The target is acylphosphatase from an Elusimicrobiota bacterium.

Target sequence: MDKIIIKIYGRVQGIGYRWFIYEIAQKYSLCGWVQNMDDGSVECGVKGLGDDINKFIDEIKKNYILAVVENIEIIKAENVEFPENFIIRR

Starting antibody Fv, numbered sequentially along each chain: VH: EVQLVESGGGLVQPGGSLRLSCAASGFDFDRSNIHWVRQAPGKGLEWVAYIEPDSGVTSYADSVKGRFTISADTSKNTAYLQMNSLRAEDTAVYYCARNYFGFDWATGTVGGLPMDYWGQGTLVTVSS VL: DIQMTQSPSSLSASVGDRVTITCRASQSIKDVLAWYQQKPGKAPKLLIYSASTLQSGVPSRFSGSRSGTDFTLTISSLQPEDFATYYCQQALGAPLTFGQGTKVEIK

A model of the two together, with the target as the first chain:
Amino acid sequence: MDKIIIKIYGRVQGIGYRWFIYEIAQKYSLCGWVQNMDDGSVECGVKGLGDDINKFIDEIKKNYILAVVENIEIIKAENVEFPENFIIRR
Amino acid sequence: EVQLVESGGGLVQPGGSLRLSCAASGFDFDRSNIHWVRQAPGKGLEWVAYIEPDSGVTSYADSVKGRFTISADTSKNTAYLQMNSLRAEDTAVYYCARNYFGFDWATGTVGGLPMDYWGQGTLVTVSS
Amino acid sequence: DIQMTQSPSSLSASVGDRVTITCRASQSIKDVLAWYQQKPGKAPKLLIYSASTLQSGVPSRFSGSRSGTDFTLTISSLQPEDFATYYCQQALGAPLTFGQGTKVEIK
């Protein structure tokens, strides 16, 4: 099981993107969270199989028609507690 | 069972203020954007503003920026449009409408920005 | 801002006619276009979203299509209940913008 935190920059808030990410996380059986950040970015943490995480990243970058994803930062999250499901945080 | 009900319209003098309400029921209010769309008598539709109630993210048409404020109370499933410094050209029927971010099996993804449910509208008349 | 140019502004047609209404976007909006029907004194009703997907409960005589930035609503055989005003709307980004409307009247 891999754990990462992804920070997503661009036009990504106020357009339903967290709900899209939630549905993609369900598709790949990932645990974690997604949250709007005060700087206008979206942060998500994901825990799951590495191949599933790679597919998840590819989909969230490309497949929400309303989002304009300009940049993504990925950080290993080895010492972070993850929820047992996938949740939307405020 | 999805319902949106507008209220708070009426007659007001130029420079006056009104607050409109949009009471929502039958869906997850936090999983939506709520829009205000207005229609002047005999004219077309004009988008005014939206709010994402869950996050507080808002956007406004240029014609109303600085005069109108959209807000939401998620505990009451209600959105509001505070209209200040009203002008004759603000005279219109004001509709609220939802854009719901549910999974759409017809398209295989979370829905876009269609306004699939609308309220009945409330009339605002700005006249001296 | 994305402008939607809708044509014609009005048309007269008979029951049974094929009716075509067009919208042009001033820039790419992908497939993020909706069509609405509005009858006098009523709120708009969603007909088509994502350019070509029929909303639930909408009769199959309505269809939508896209060619680049040009979008078309077609009513294959006009019915008495279809006399209304029709609006296109881009929904790709704020400010959301509508076409000026097309009034479909009985000939």
């Amino acid at each position: 099981m891999d754990k990462i935190i992804i920070k997503i920059y661009g036009r990504v808030q106020g357009i339903g993107y967290r709900w899209f990410i939630y549905e993609i996380a369900q598709k790949y059986s990932l645990c974690g969270w997604v949250q709007n950040m005060d700087d206008g970015s979206v942060e998500c943490g994901v825990k799951g199989l590495g191949d599933d995480i790679n597919k998840f990243i590819d989909e969230i970058k490309k497949n929400y028609i309303l989002a304009v994803v300009e940049n993504i930062e990925i950080i290993k999250a080895e010492n972070v507690e993850f929820p047992e499901n996938f949740i939307i945080r405020r | 069972e999805v319902q949106l009900v507008e209220s708070g319209g009426g007659l007001v003098q130029p420079g006056g203020s009104l607050r409109l309400s949009c009471a929502a029921s039958g869906f997850d209010f936090d999983r939506s954007n709520i829009h205000w769309v207005r229609q002047a008598p005999g004219k077309g539709l004009e988008w005014v503003a939206y709010i994402e109630p869950d996050s507080g993210v808002t956007s406004y048409a240029d014609s109303v920026k600085g005069r109108f404020t959209i807000s939401a109370d998620t505990s009451k499933n209600t959105a509001y449009l505070q209209m200040n410094s009203l002008r004759a050209e603000d005279t219109a029927v004001y509709y609220c409408a939802r854009n719901y971010f549910g999974f759409d099996w017809a398209t295989g993804t979370v829905g876009g920005l269609p306004m699939d449910y609308w309220g009945q509208g409330t009339l605002v008349t700005v006249s001296s | 801002d994305i402008q939607m140019t809708q044509s014609p502004s009005s048309l007269s047609a008979s029951v049974g006619d094929r009716v075509t209404i067009t919208c042009r976007a001033s820039q790419s909006i992908k497939d993020v276009l909706a069509w609405y029907q509005q009858k006098p004194g009523k709120a708009p009703k969603l007909l088509i979203y994502s350019a070509s997907t029929l909303q639930s409960g909408v009769p199959s005589r309505f269809s939508g299509s896209r060619s680049g930035t040009d979008f078309t609503l077609t009513i294959s055989s006009l019915q008495p209940e279809d006399f209304a005003t029709y609006y296109c709307q881009q929904a790709l980004g704020a400010p959301l913008t509508f076409g000026q409307g097309t009034k479909v009247e009985i000939k």

Every structure and binding outcome here is a prediction from modeled complexes, not a measurement.

## Mutant 1

Q: What does heavy N99->Q + F103->Y + V110->P, all in CDR-H3, do to the starting design?

A: It is predicted to improve binding and becomes the running best. Heavy F103 rested only against target E23, while tyrosine also covers F20 and I24 on the same helix. Heavy P110 keeps the valine's contacts with target F20 and Y64 but leaves E23, which now hydrogen bonds to heavy W105. Heavy Q99 just grazes target L66. Broader coverage of the helix may explain the gain, though no substitution can be credited alone.

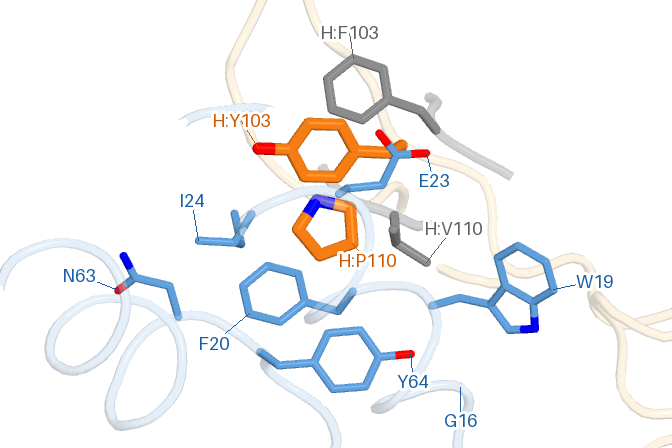
Heavy V110->P and F103->Y near target F20, E23, I24 and Y64, with old side chains gray, new ones orange and target residues blue. Dashes in these pictures mark polar contacts in a single prediction; the discussion ignores those that don't recur across predictions.

## Mutant 2

Q: How does heavy E52->L, in CDR-H2, compare with the running best?

A: It is far less likely to bind, by the model. The glutamate lies against target G14 and forms a salt bridge with R18. With leucine, the model finds no reliable placement for the antibody. Leucine cannot pair with arginine, so the lost charge is a likely cause.

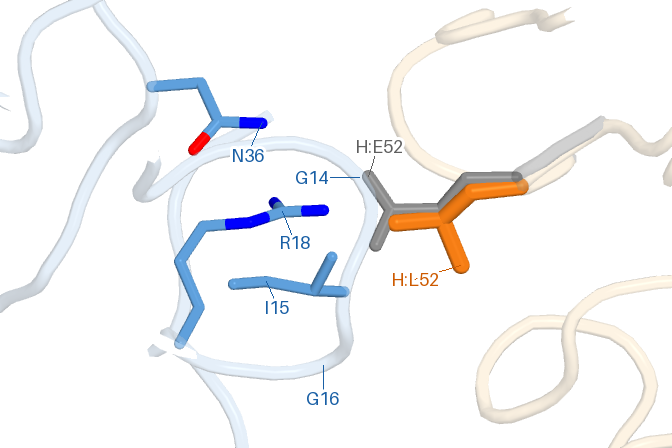
Heavy E52->L, laid onto the earlier design's pose, beside target G14 and R18.

## Mutant 3

Q: What follows from heavy D30->A + Y50->H + W105->L + light V32->I?

A: A much weaker binder is expected. Heavy W105 hydrogen bonded to target E23 and lay across E23, Q26 and K27, whereas leucine only brushes K27. Heavy A30 keeps a backbone hydrogen bond to target W19 but loses the salt bridge with R90. Heavy H50 preserves the bond to the target G14 backbone, and light I32 adds target L66 to its I65 contact. The losses at heavy 105 and 30 are the plainest suspects.

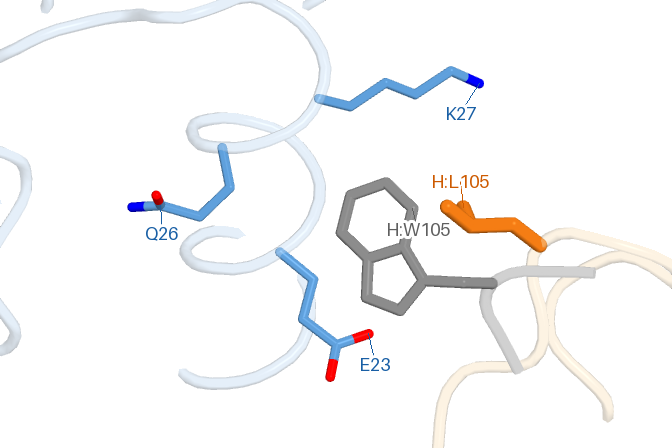
Heavy W105->L beside target E23, Q26 and K27.

## Mutant 4

Q: How does the running best respond to heavy D30->L + E52->L + F101->A?

A: The set is predicted to impair binding severely, and its pose is too uncertain to read contacts from. It removes the acids that paired with target R90 and R18, along with the CDR-H3 ring that sat against target I15, G16 and W19. Heavy E52->L was very damaging alone, so the cost of the other substitutions is unknown.

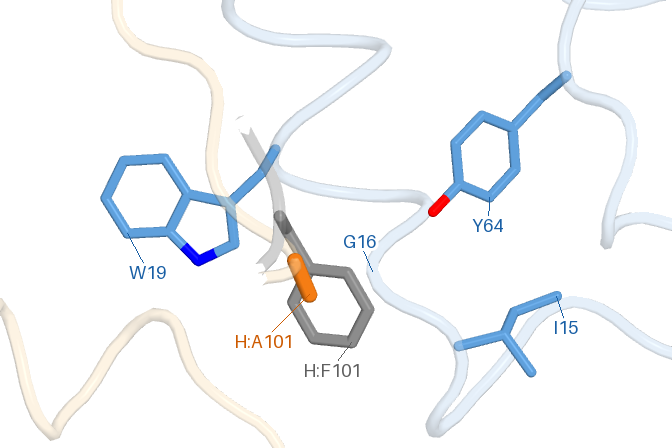
Heavy F101->A, laid onto the earlier design's pose, near target I15, G16 and W19.

## Mutant 5

Q: What about heavy D28->S + R31->Y + E52->R + light K30->Y?

A: By the model, this mutant is much less likely to bind, and no dependable complex emerges. Arginine at heavy 52 would face target R18, probably turning attraction into repulsion. Tyrosine at heavy 31 cannot keep the salt bridge with target E23. Light K30 had bonded to the target I65 backbone, while heavy D28 only skimmed target W19. Their separate effects cannot be untangled.

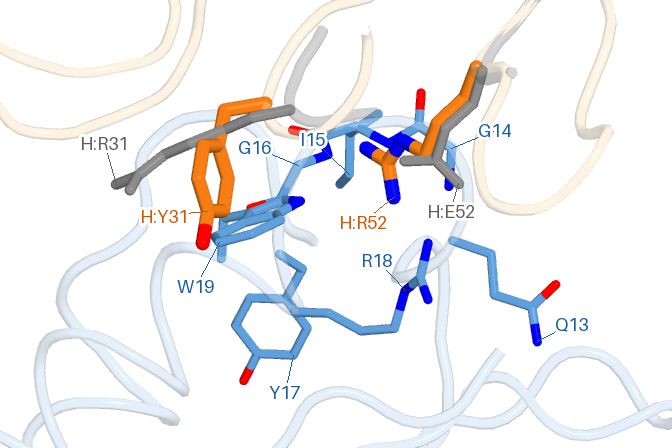
Heavy E52->R and R31->Y, laid onto the earlier design's pose, near target G14, R18 and W19.

## Mutant 6

Q: What happens with heavy E52->I alone?

A: It is expected to be a far weaker binder. As with leucine, the model cannot settle on a pose. Differently branched hydrocarbon side chains fare alike, which suggests that this spot between target G14 and R18 needs the glutamate's chemistry more than mere bulk.

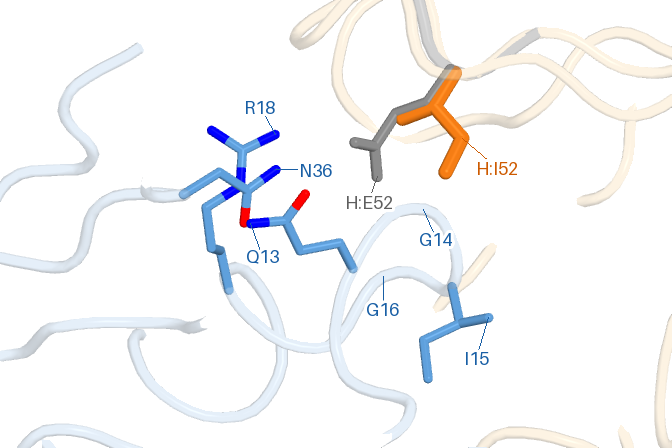
Heavy E52->I, laid onto the earlier design's pose, beside target G14 and R18.

## Mutant 7

Q: Where does heavy D30->E + E52->Q + Y103->E + L113->M lead?

A: It is predicted to impair binding greatly. Heavy Q52 still meets target G14, but a neutral hydrogen bond to R18 replaces the salt bridge. Heavy E30 loses its link to target R90, and heavy M113 gives up the leucine's contacts with target Y64 and L66. Heavy E103 lets go of target F20 and I24 and hardly reaches E23, a like charge that may repel it. Any of these losses could contribute.

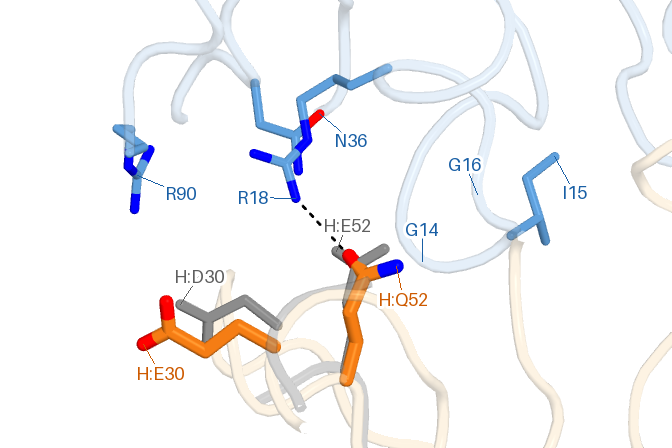
Heavy E52->Q and D30->E near target G14, R18 and R90.

## Mutant 8

Q: What is the effect of heavy N33->Q, in CDR-H1?

A: The mutant is less likely to bind, by the model. Both amides hydrogen bond to the target G14 backbone, but with glutamine, heavy Y103 loses target I24 and heavy W105 loses target Q26. The extra methylene may shift the antibody enough to loosen its fit on the helix.

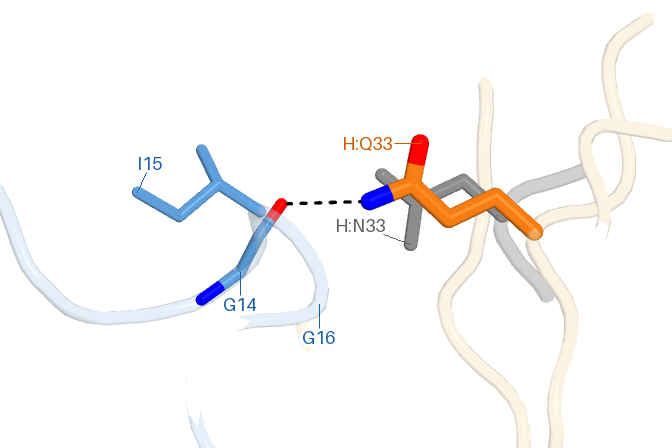
Heavy N33->Q beside target G14, I15 and G16.

## Mutant 9

Q: How does heavy R31->N + Y103->L + P110->V fare?

A: A far weaker binder is expected. Heavy N31 stays against target W19 but has no charge to pair with E23. Heavy L103 scarcely meets E23 and loses target F20 and I24. The restored heavy V110 trades target Y64 for E23, while heavy W105 loses its hold on E23. A new hydrogen bond from heavy E52 to target N36 apparently cannot offset these losses along the helix.

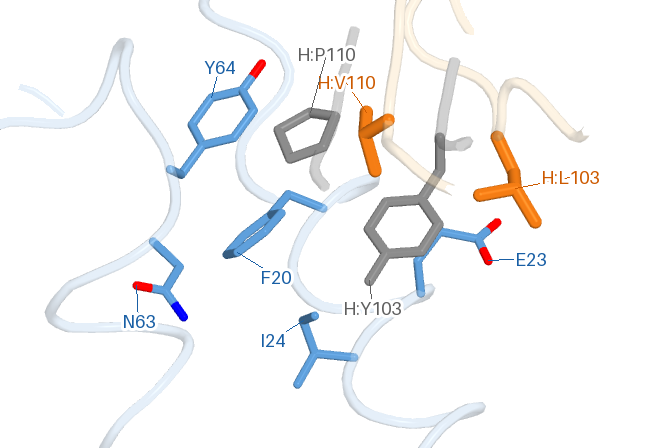
Heavy P110->V and Y103->L near target F20, E23, I24 and Y64.

## Mutant 10

Q: What comes of heavy D28->S + L113->I + light L92->I?

A: Together they are predicted to impair binding. Light I92, in CDR-L3, gains a backbone hydrogen bond to target R11, and heavy S28 gives up only a faint touch on target W19. Heavy I113, however, loses target Y64 and L66, and heavy F101 slips off target W19. Methionine also lost contact at heavy 113, hinting that leucine's shape suits this hydrophobic patch.

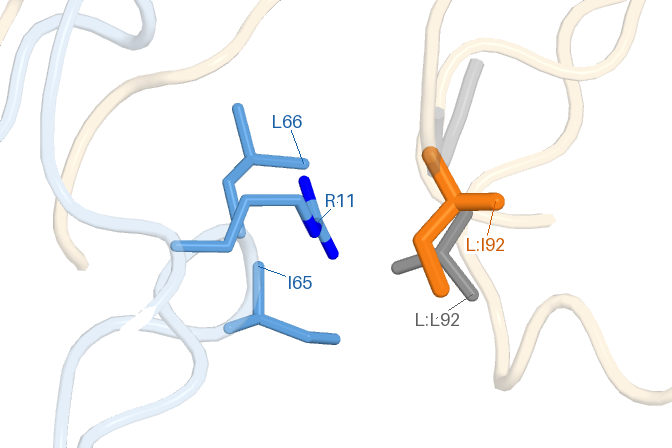
Light L92->I near target R11, I65 and L66.

## Mutant 11

Q: What does heavy V57->I, in CDR-H2, do?

A: It is expected to give a stronger binder and becomes the running best. Valine touched only target G14, whereas isoleucine also reaches Q13. Nearby, heavy D54 gains a backbone hydrogen bond with target R90. The added carbon probably fills space beside the target loop while leaving its polar contacts intact.

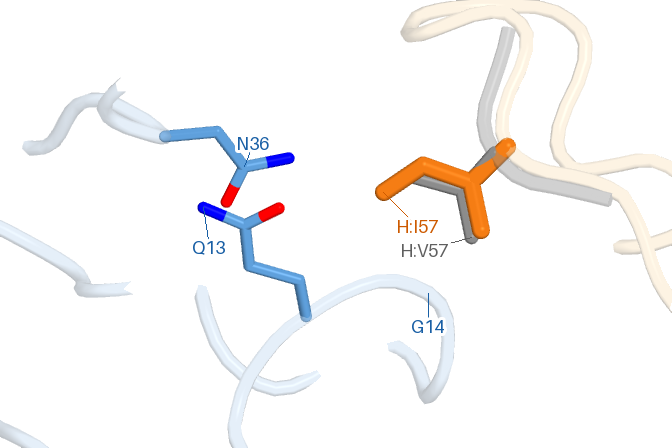
Heavy V57->I beside target Q13, G14 and N36.

## Mutant 12

Q: How does heavy E52->T + S55->H + W105->H + L113->I compare with the running best?

A: The model rates it far less likely to bind and offers no trustworthy pose. Threonine removes the charge facing target R18, and histidine at heavy 105 offers a smaller ring to target E23, Q26 and K27. Heavy S55 had only glancing contacts, and heavy L113 had rested on target L66. Given the earlier results at heavy 52, that substitution might be enough to explain the drop.

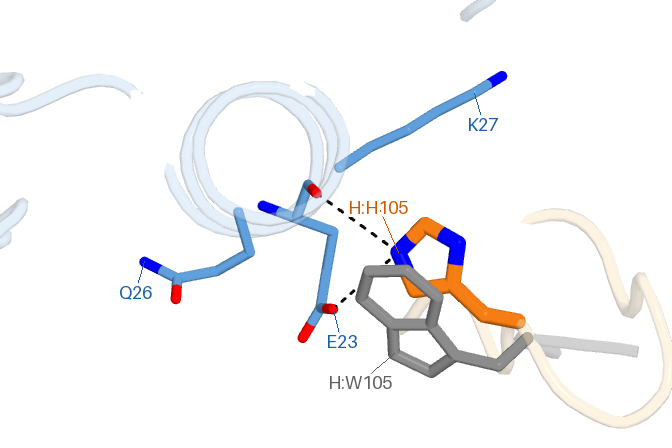
Heavy W105->H, laid onto the earlier design's pose, beside target E23, Q26 and K27.

## Mutant 13

Q: What is the result of light T53->K + L92->Y + G93->D?

A: Predicted binding is about the same, so the running best stays. Light Y92 makes a backbone hydrogen bond to target R11, which the leucine only brushed. Light D93 adds a salt bridge to R11 where glycine had no lasting contact. Light 53 stays clear of the target, and heavy D54 loses its backbone bond with target R90. The contacts do not settle why the new links bring no net gain.

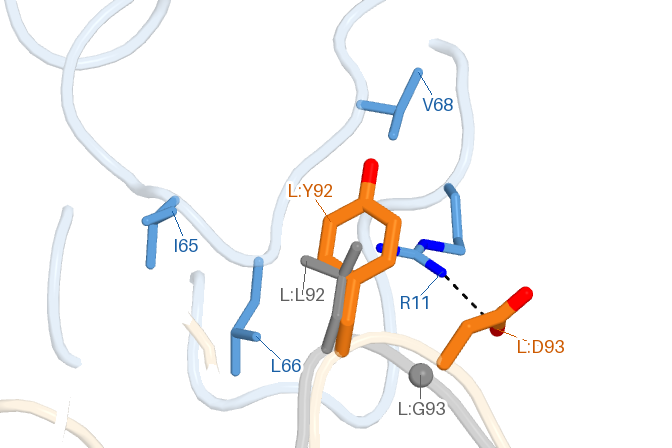
Light L92->Y and G93->D near target R11, I65 and L66.

## Mutant 14

Q: What happens with heavy D30->E + Q99->N + Y103->F?

A: This is expected to be a much weaker binder. Heavy E30 forms a salt bridge with target R90, though heavy D54 loses its backbone bond there. The other substitutions restore starting residues: heavy N99 leaves target L66, and heavy F103 keeps target E23 but loses F20 and I24. Tyrosine again covers more of the helix than phenylalanine, although its effect is not isolated.

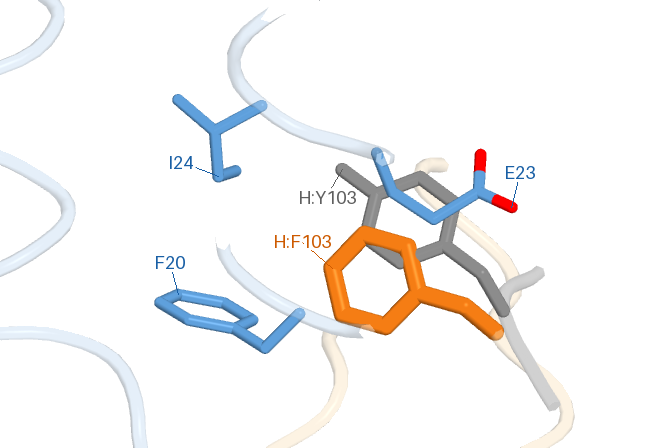
Heavy Y103->F beside target F20, E23 and I24.

## Mutant 15

Q: What about heavy D54->W + S55->H + W105->K?

A: The combination is predicted to impair binding sharply. Heavy W54 leans on target R90 and heavy H55 on target N36, but the aspartate's salt bridge with R18 is gone. Heavy K105 makes no lasting contact, despite the nearby acid of target E23, and heavy Y103 loses target F20 and I24. Added bulk in CDR-H2 seems not to make up for the lost charge pair and helix coverage.

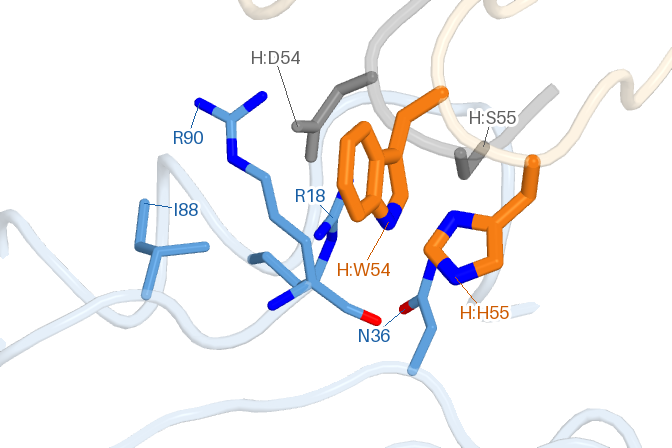
Heavy D54->W and S55->H near target R18, N36 and R90.

## Mutant 16

Q: How does heavy P53->A + P114->E + light L92->Y + G93->D fare?

A: It is more likely to bind, by the model, and becomes the running best. Light Y92 lies against target R11 and hydrogen bonds to it through the backbone, while light D93 forms a salt bridge with it. Light K30 loses its bond to the target I65 backbone. Neither heavy position touches the target steadily, before or after. The same light pair brought no gain alongside light T53->K, so replacing the prolines may help indirectly through loop shape, but the contacts cannot confirm this.

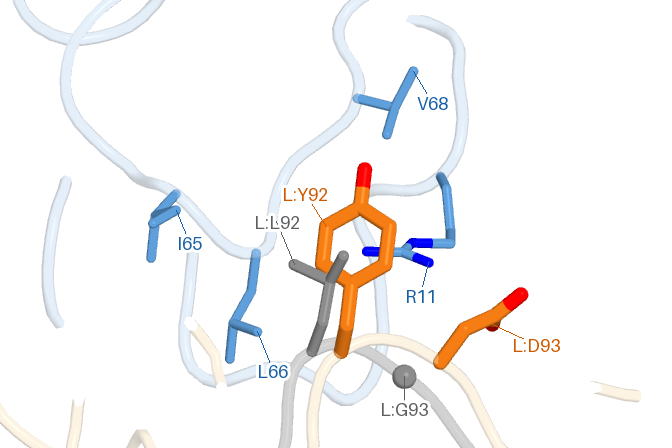
Light L92->Y and G93->D near target R11, I65, L66 and V68.

## The final design

Mutant 16 is the overall best and is expected to be a far stronger binder than the start. It carries heavy P53->A + V57->I + N99->Q + F103->Y + V110->P + P114->E + light L92->Y + G93->D.

Final sequence: VH: EVQLVESGGGLVQPGGSLRLSCAASGFDFDRSNIHWVRQAPGKGLEWVAYIEADSGITSYADSVKGRFTISADTSKNTAYLQMNSLRAEDTAVYYCARQYFGYDWATGTPGGLEMDYWGQGTLVTVSS VL: DIQMTQSPSSLSASVGDRVTITCRASQSIKDVLAWYQQKPGKAPKLLIYSASTLQSGVPSRFSGSRSGTDFTLTISSLQPEDFATYYCQQAYDAPLTFGQGTKVEIK

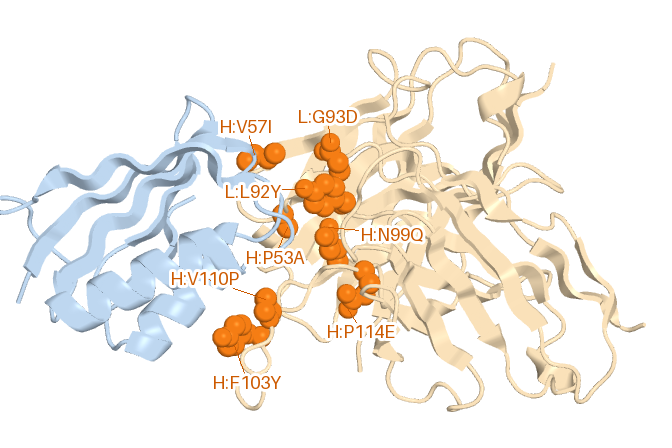
The whole final complex, with the target pale blue, the binder pale orange and side chains that differ from the start as orange spheres.

## What the target wants

The predictions favor acids facing the target's arginines, above all heavy E52 at R18. Heavy D54 shares R18, while heavy D30 meets target R90 and light D93 meets target R11, though their individual worth is less certain. Along the target's Q13 to G16 loop, they favor hydrogen bond donors at heavy N33 and Y50, isoleucine at heavy 57 and the ring of heavy F101.

On the target helix from W19 to K27, the favored designs use large aromatics with polar groups, heavy Y103 and W105, with heavy P110 against F20 and heavy R31 paired with E23. Target I65 and L66 take hydrophobic contacts from heavy L113 and light V32.

The predictions argue most clearly against removing the charge at heavy 52 or lengthening heavy N33. Replacing heavy Y103, W105 or L113 also looks costly, although that evidence comes only from combined substitutions.